# Mutating an antibody Fv against a DUF4177 protein

The target is a DUF4177 domain-containing protein from an Anaerolineae bacterium, possibly just one domain of it.

Target sequence: MMKAHFHVPYSPEQPTVEHVESPIIYQREPLIWRYKLLTRDLDKHDTPPSEAELNELGAEGWEIAGIVAHGSRVYVYLKRVVS

Starting Fv: VH: DVQLQESGPSLVKPSQTLSLTCSVTGDSIRGGAWSWIRKFPGNRLEYMGYVFYGNGTNYNPSLKSRISITRDTSKNQYYLDLNSVTTEDTATYYCANTFFEYWGQGTLVTVSA VL: DIVLTQSPATLSVTPGNSVSLSCRASQSINEDLHWYQQKSHESPRLLIKYASYRHSGIPSRFRGRGRGTRFRLSINSVETEDFGMYFCQQDDTKPYTFGGGTKLEIK

Predicted complex (target, then binder):
């Protein structure tokens, strides 16, 4: 299982009951993100990350946050949850 | 709770293949990456490699073509094969998940004639 | 490979006192440095991830700091259960590597 803290908001528009057990209240904690930058220079025979490379990064918990191309370079920004 | 447990022989002869199994409970090995790490006499730890989705692998170059890490998702197990062992491969072998949060108890493997 | 050099190799301390353990990387690893404790006959236990974030269940007396090439683990008011080996580990650059360890022992 990937390391992630999940917090489910509690806010039902309820039915009313005479005796109500306390709801499960999930404390919302802010997600803390770590970022990684992959840079590829197409003029130097690099290629954008392959599907195989992305699948390995995904297995380590990385998600693409954005891709920027400028000149001959491709910048791939990845993020994953620390906490 | 995620639990990992190593199993396999404790004694292997030089030139043979060291083969270990890691059994995982409390999580599926279909996702994430699943690692082997060893600890030599003298407390030196070495990352060996991992296996992940699609049976992809990452191996420490120090082990080059001697290492193979595979998995069987139907049994929720993954495996270490280390070929052509020498006495320098004597170590305690651990399995661990991607972030090394959960470790097995470790199994000492002695390579001796 | 990135070499992690831990110092001192052995650190003797009286319970109740505080200590600081160092880990130095041979090149920048940003904050991708993690700390583990290993007691005799036990598996490693994750203490601190990403230089400064305590893993779930780790007492607040354990604190990590650092960025780039220099990292420290502090233990305020050492308790008897804290004695054992401490390892740093980096996952910035493959292959992942571990430091040589610091043995924390009773004075």
């Amino acid at each position: 299982m990937m390391k992630a803290h999940f917090h489910v908001p509690y806010s039902p528009e309820q039915p009313t009951v005479e005796h109500v057990e306390s709801p499960i209240i999930y404390q919302r904690e802010p997600l803390i993100w770590r970022y990684k930058l992959l840079t590829r220079d197409l003029d130097k025979h690099d290629t954008p990350p392959s599907e195989a490379e992305l699948n390995e990064l995904g297995a380590e918990g990385w998600e693409i946050a954005g891709i920027v191309a400028h000149g001959s370079r491709v910048y791939v920004y990845l993020k994953r949850v620390v906490s | 709770d995620v639990q990992l447990q190593e199993s396999g022989p404790s004694l292997v002869k030089p030139s043979q293949t060291l083969s270990l199994t890691c059994s995982v409970t409390g999580d599926s090995i279909r996702g994430g990456a699943w690692s082997w790490i060893r600890k030599f006499p003298g407390n030196r730890l070495e990352y060996m490699g991992y296996v992940f989705y699609g049976n992809g692998t990452n191996y420490n170059p120090s082990l080059k073509s001697r290492i193979s890490i595979t998995r069987d998702t139907s049994k929720n197990q993954y495996y270490l094969d280390l070929n052509s062992v020498t006495t320098e491969d004597t170590a305690t072998y651990y399995c661990a998940n991607t972030f090394f949060e959960y470790w097995g108890q470790g199994t000492l493997v002695t390579v001796s004639a | 490979d990135i070499v992690l050099t831990q110092s001192p190799a052995t650190l003797s301390v009286t319970p109740g006192n505080s200590v600081s353990l160092s880990c130095r990387a041979s090149q920048s690893i940003n904050e991708d440095l993690h700390w583990y404790q290993q007691k005799s006959h036990e598996s490693p236990r994750l203490l601190i991830k990403y230089a400064s974030y305590r893993h779930s269940g780790i007492p607040s007396r354990f604190r990590g700091r650092g960025r780039g090439t220099r990292f420290r683990l502090s233990i305020n008011s050492v308790e008897t259960e804290d004695f054992g080996m401490y390892f740093c580990q980096q996952d910035d650059t493959k292959p992942y590597t571990f430091g040589g360890g610091t043995k924390l022992e009773i004075k």

Nothing here is measured in a lab: the structures and outcomes are all computed predictions.

## Mutant 1: L:Tyr50Gly

H: and L: mark the binder's heavy and light chains, each numbered sequentially; unprefixed residues are the target's. This mutation removes an aromatic side chain from CDR-L2. Our reference, the starting design, has no reliable docking position, so its contacts are unknown. Is predicted binding preserved, improved or reduced?

Result: Preserved. The mutant is no more convincingly docked, and the reference stays.

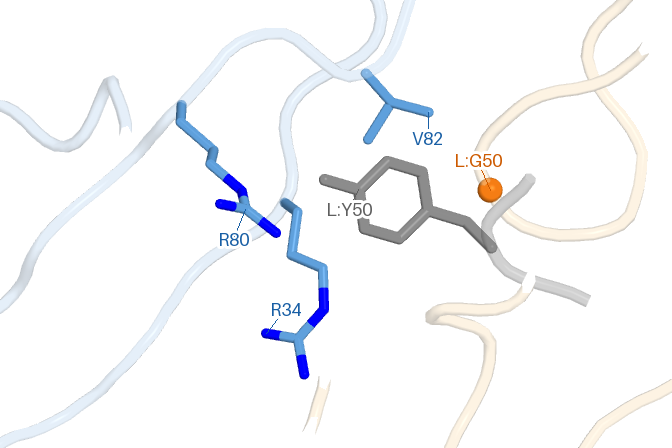
L:Tyr50Gly near Arg34, Arg80 and Val82, with the old side chain gray, the new residue orange and target residues blue. Dashes in these pictures mark polar contacts in a single prediction; some don't hold up in repeat predictions, and the text doesn't count them.

## Mutant 2: H:Phe52Tyr and L:Asn30Trp

CDR-H2 gains a hydroxyl and CDR-L1 a large indole ring. Does the pair cost us any predicted binding?

Result: Yes, some is lost. With the placement still uncertain, no contact explains why.

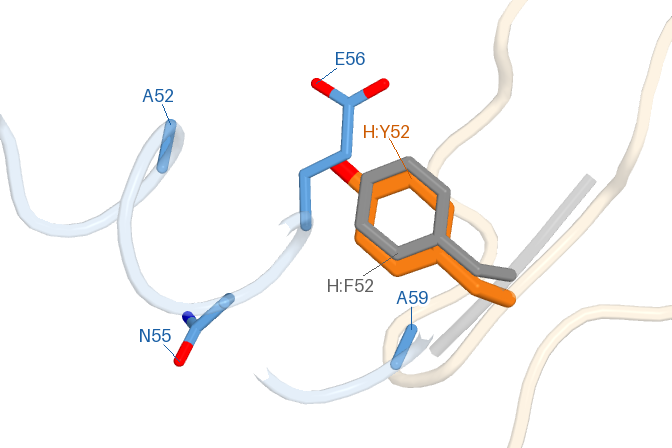
H:Phe52Tyr with Ala52, Asn55, Glu56 and Ala59.

## Mutant 3: H:Tyr50Asn

A CDR-H2 ring becomes a small polar amide. How would this binder fare against the reference?

Result: Likely worse. Losing aromatic surface may matter, but there is no dependable structure to check.

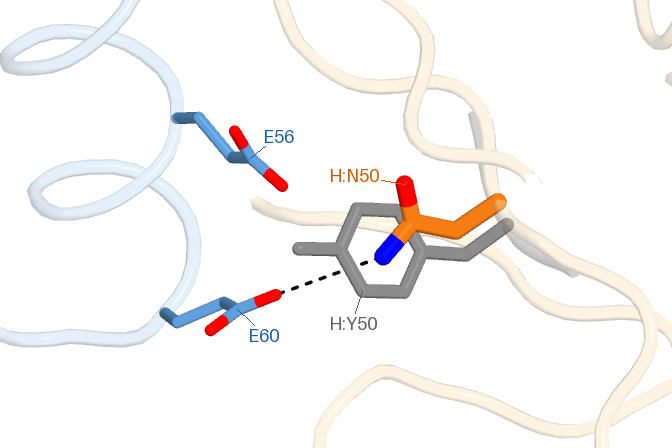
H:Tyr50Asn with Glu56 and Glu60.

## Mutant 4: H:Phe99Glu

A negative charge replaces a hydrophobic ring in CDR-H3. Is the predicted effect on affinity enhancing, neutral or detrimental?

Result: Detrimental. The docking remains unresolved, and so does the cause.

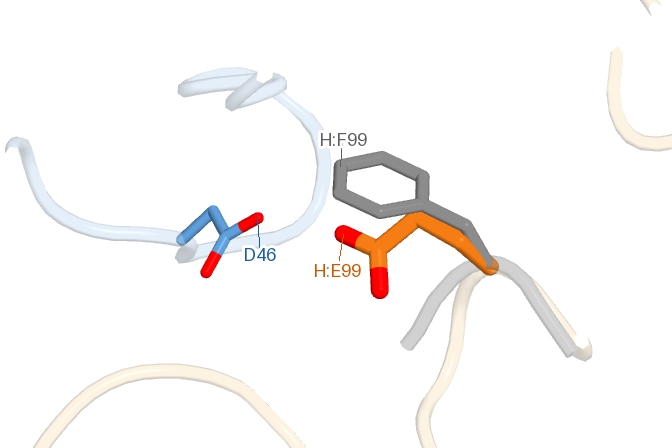
H:Phe99Glu with Asp46, the old binder overlaid on the new pose.

## Mutant 5: L:Asn30Trp, L:Tyr53Phe and L:Asp92Tyr

CDR-L1 and CDR-L3 gain aromatics, while CDR-L2 loses a hydroxyl. What happens to predicted binding?

Result: It goes down. The extra rings do not settle the Fv, and their effects cannot be separated.

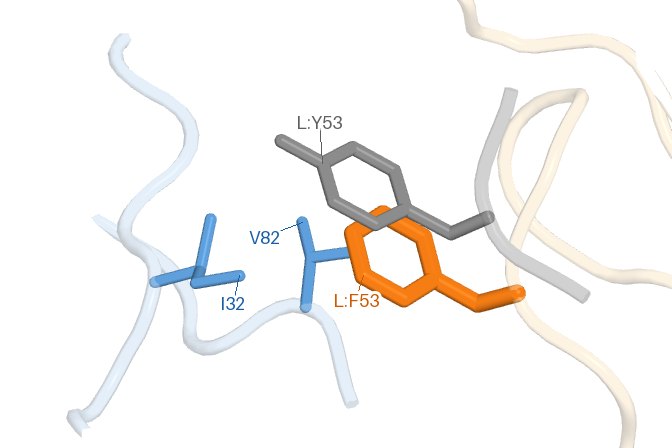
L:Tyr53Phe with Ile32 and Val82.

## Mutant 6: H:Asp27Leu and L:Lys94Arg

CDR-H1 trades an acid for a hydrophobe, and CDR-L3 trades one positive side chain for another. Is modelled binding better or worse than the reference's?

Result: Worse, with no trustworthy contacts to interpret.

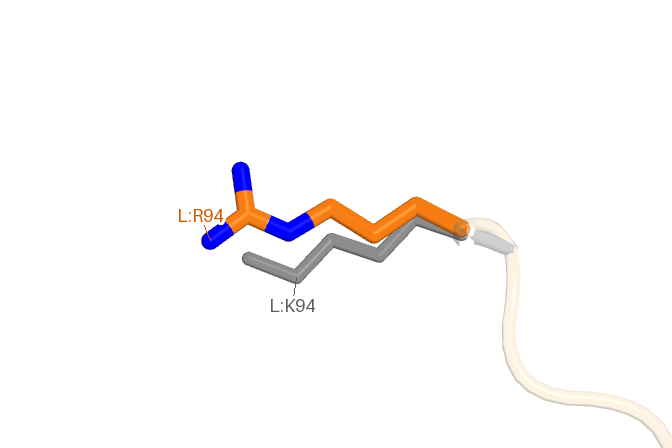
L:Lys94Arg, the old binder overlaid on the new pose, with no target residue near enough to draw.

## Mutant 7: H:Phe52His, L:Lys49Tyr and L:Tyr53Val

CDR-H2 gets a more polar ring, a framework lysine turns aromatic, and a CDR-L2 side chain shrinks. Is predicted binding preserved, improved or reduced?

Result: Reduced. The complex stays ill-defined, and any of the three could be responsible.

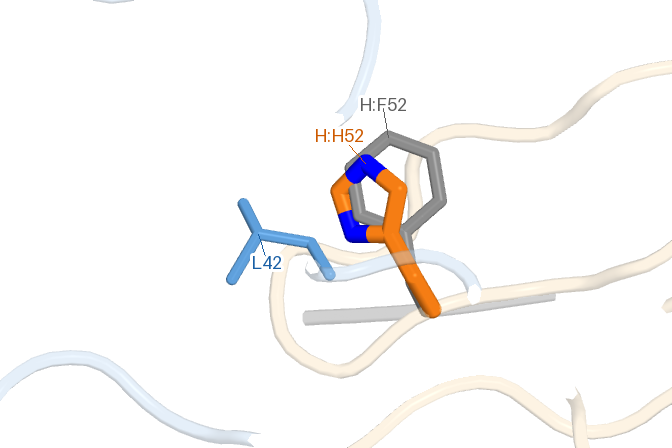
H:Phe52His with Leu42, the old binder overlaid on the new pose.

## Mutant 8: H:Phe99Gln and L:Tyr96Ser

CDR-H3 and CDR-L3 each exchange a ring for a smaller polar group. Does this cost any predicted binding?

Result: Yes. Both polar substitutions at H:Phe99 have now come with a decline, though neither yields an interpretable interface.

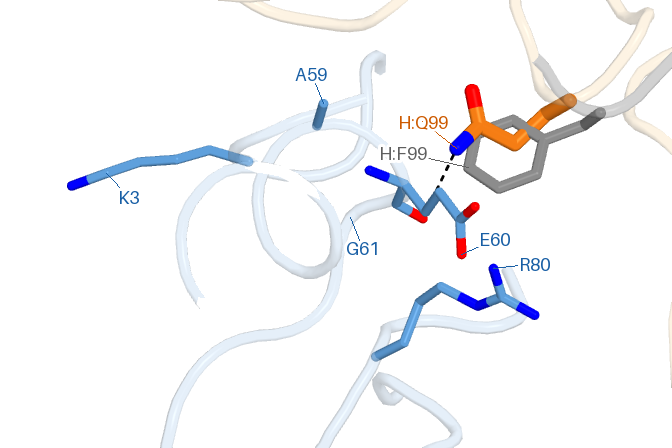
H:Phe99Gln with Lys3, Ala59, Glu60, Gly61 and Arg80.

## Mutant 9: H:Ala33Gly and L:Asp91Gly

Glycines enter CDR-H1 and CDR-L3. How would this binder compare with the reference?

Result: Likely worse. Glycine can loosen loops, but without a settled complex that is only a guess. The starting design remains the reference.

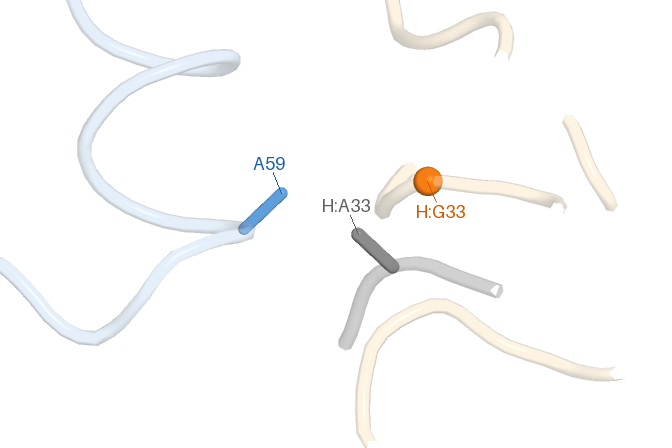
H:Ala33Gly with Ala59.

## Mutant 10: H:Tyr50Phe, H:Phe52Tyr and L:Asp32Leu

One CDR-H2 ring loses a hydroxyl, another gains one, and a CDR-L1 acid becomes hydrophobic. None has established contacts. Is the predicted effect enhancing, neutral or detrimental?

Result: Enhancing, and all three carry forward. A defined interface appears. On a target helix, H:Phe50 rests against Glu56 and Glu60, and H:Tyr52 against Glu56 and Ala59. L:Leu32 meets Trp62 in a loop, plausibly a better partner for leucine than for aspartate. The credit belongs to the set.

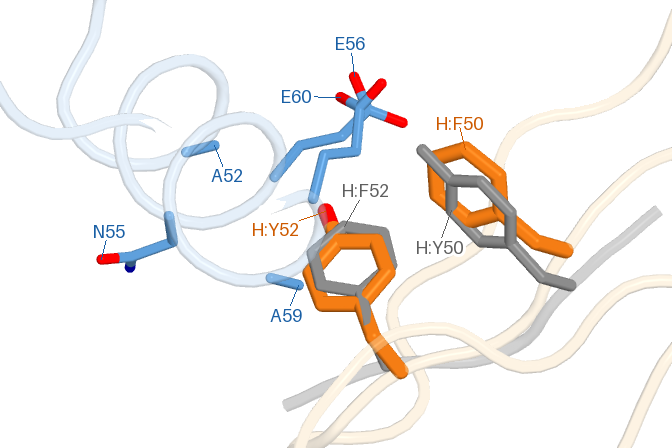
H:Phe52Tyr and H:Tyr50Phe with Ala52, Asn55, Glu56, Ala59 and Glu60.

## Mutant 11: L:Tyr50Gly

In the current reference, this CDR-L2 tyrosine lies against Arg34, Arg80 and Val82 and hydrogen-bonds to Arg80. What happens to predicted binding when it becomes glycine?

Result: It goes up, giving a new reference. The L:Gly50 backbone and L:Ser52 hydrogen-bond to Arg34, L:Leu32 now touches that arginine, and H:Tyr52 gains a hydrogen bond to Glu56. Removing the ring probably lets the loop sit closer to the target's strand. The same mutation was neutral in mutant 1, perhaps because it needs an already docked binder.

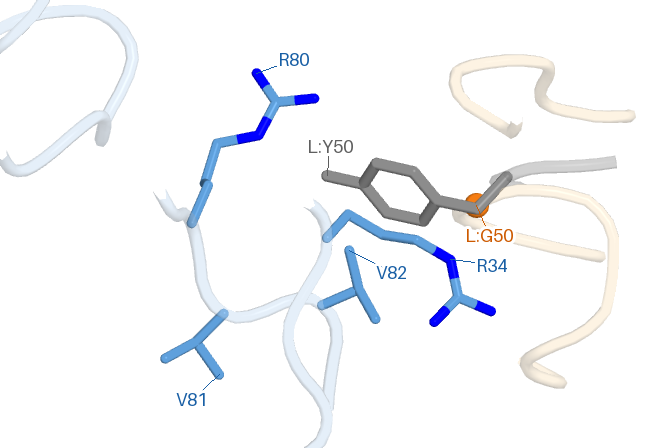
L:Tyr50Gly with Arg34, Arg80, Val81 and Val82.

## Mutant 12: H:Tyr53Ala and L:Asp92Tyr

H:Tyr53 in CDR-H2 touches and hydrogen-bonds to Asn55. L:Asp92 in CDR-L3 bonds to Lys36 through its backbone. Do these mutations leave modelled binding better or worse?

Result: Better, and both are kept. H:Ala53 makes no lasting contact. L:Tyr92 retains the backbone bond and adds packing against Lys36, which L:Leu32 also reaches. Covering the lysine's hydrocarbon stretch may outweigh losing Asn55, though neither mutation is tested alone.

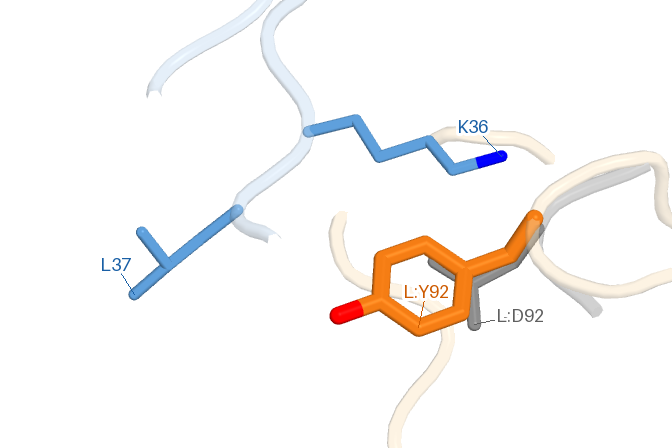
L:Asp92Tyr with Lys36 and Leu37.

## Mutant 13: H:Phe50Tyr

This restores the original hydroxyl to the CDR-H2 ring lying against Glu56 and Glu60. Is predicted binding preserved, improved or reduced?

Result: Reduced, so phenylalanine stays. Tyrosine hydrogen-bonds to both glutamates, but three contacts disappear elsewhere: the backbone bond between H:Ala33 and Ala59, the H:Tyr52 bond to Glu56, and L:Leu32's packing on Lys36. Accommodating the hydroxyl may shift the whole Fv, so new hydrogen bonds need not be a net gain.

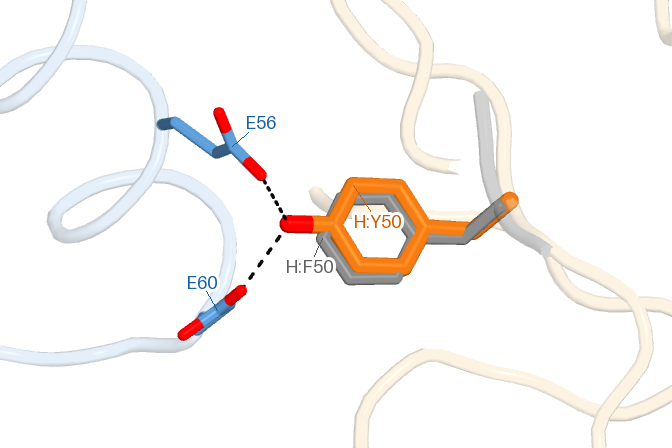
H:Phe50Tyr with Glu56 and Glu60.

## Mutant 14: L:Lys94Arg

This CDR-L3 lysine forms salt bridges with Glu56 and Glu60 and leans on Glu60. Does arginine cost us any predicted binding?

Result: Yes, a great deal. Both salt bridges survive, and H:Asn58 and L:Tyr96 add packing on the glutamates, but the same three contacts vanish as in mutant 13. The bulkier guanidinium may displace its neighbours, although the contacts do not explain so large a drop. Lysine stays.

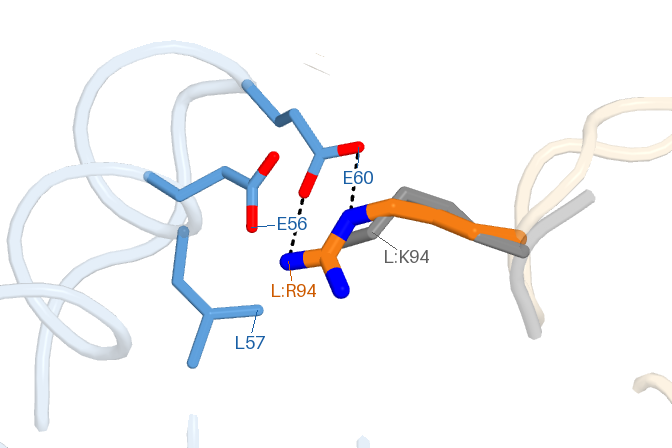
L:Lys94Arg with Glu56, Leu57 and Glu60.

## Mutant 15: H:Tyr52Lys and L:Tyr96Arg

H:Tyr52 in CDR-H2 hydrogen-bonds to Glu56 and lies against it and Ala59. L:Tyr96 in CDR-L3 hydrogen-bonds to Glu60. With both made positive, how would the binder fare against the reference?

Result: Likely far worse, and the pair is discarded. The Fv no longer docks reliably. Opposite charge apparently cannot replace the shape and hydrogen bonding of these rings, though which loss matters more is unknown.

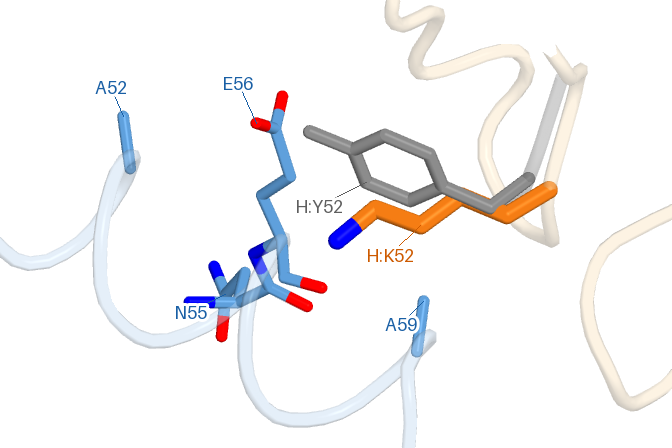
H:Tyr52Lys with Ala52, Asn55, Glu56 and Ala59, the mutant overlaid on the earlier design's pose.

## Mutant 16: L:Asn30Trp

This CDR-L1 asparagine only grazes Tyr35. Is tryptophan's predicted effect on affinity enhancing, neutral or detrimental?

Result: Enhancing, and it is kept. The indole spreads across Tyr35, Lys36, Leu37 and Tyr77, while L:Tyr92 gains a hydrogen bond to the Leu37 backbone. Covering this strand surface seems to outweigh a new close approach between the positive L:Lys94 and Lys36. Mutants 2 and 5 also carried this tryptophan and declined, but had other mutations and no stable docking.

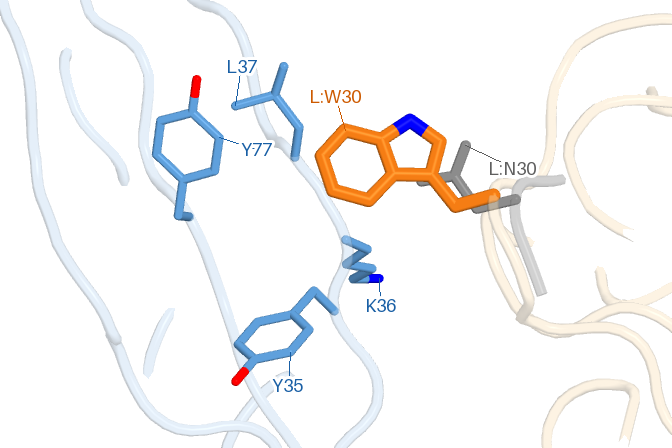
L:Asn30Trp with Tyr35, Lys36, Leu37 and Tyr77.

## The best design

Mutant 16 is the best overall, predicted to bind far better than the start, with moderate confidence in its interface. It carries H:Tyr50Phe, H:Phe52Tyr, H:Tyr53Ala, L:Asn30Trp, L:Asp32Leu, L:Tyr50Gly and L:Asp92Tyr.

Final Fv: VH: DVQLQESGPSLVKPSQTLSLTCSVTGDSIRGGAWSWIRKFPGNRLEYMGFVYAGNGTNYNPSLKSRISITRDTSKNQYYLDLNSVTTEDTATYYCANTFFEYWGQGTLVTVSA VL: DIVLTQSPATLSVTPGNSVSLSCRASQSIWELLHWYQQKSHESPRLLIKGASYRHSGIPSRFRGRGRGTRFRLSINSVETEDFGMYFCQQDYTKPYTFGGGTKLEIK

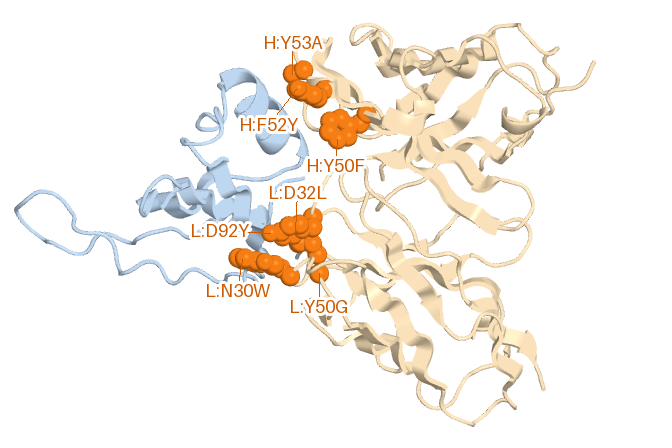
The final complex, with the target pale blue, the binder pale orange and side chains that differ from the start as orange spheres.

## What this target wants

At the helix bearing Glu56, Ala59 and Glu60, the predictions favor aromatic packing with a precisely placed charge: a hydroxyl-free ring at H:Phe50, hydrogen-bonding rings at H:Tyr52 and L:Tyr96, and L:Lys94 bridging both glutamates. H:Ala33 adds a backbone bond to Ala59.

Around Lys36, they favor large hydrophobic side chains: L:Trp30 and L:Tyr92 on the strands, and L:Leu32 reaching Arg34, Lys36 and Trp62. A tiny L:Gly50 appears to make room for hydrogen bonds to Arg34.

The final model also pairs acids with the target's arginines, L:Glu31 with Arg34 and L:Asp91 with Arg80. H:Phe99 rests on Arg80, and L:Lys49 and L:Tyr53 contact the Val82 loop.

The predictions argue against restoring the hydroxyl at H:Phe50, swapping L:Lys94 for arginine, replacing both glutamate-facing tyrosines with positive residues and, more tentatively, making H:Phe99 polar. They also caution against dismissing a mutation tried only before the binder docks.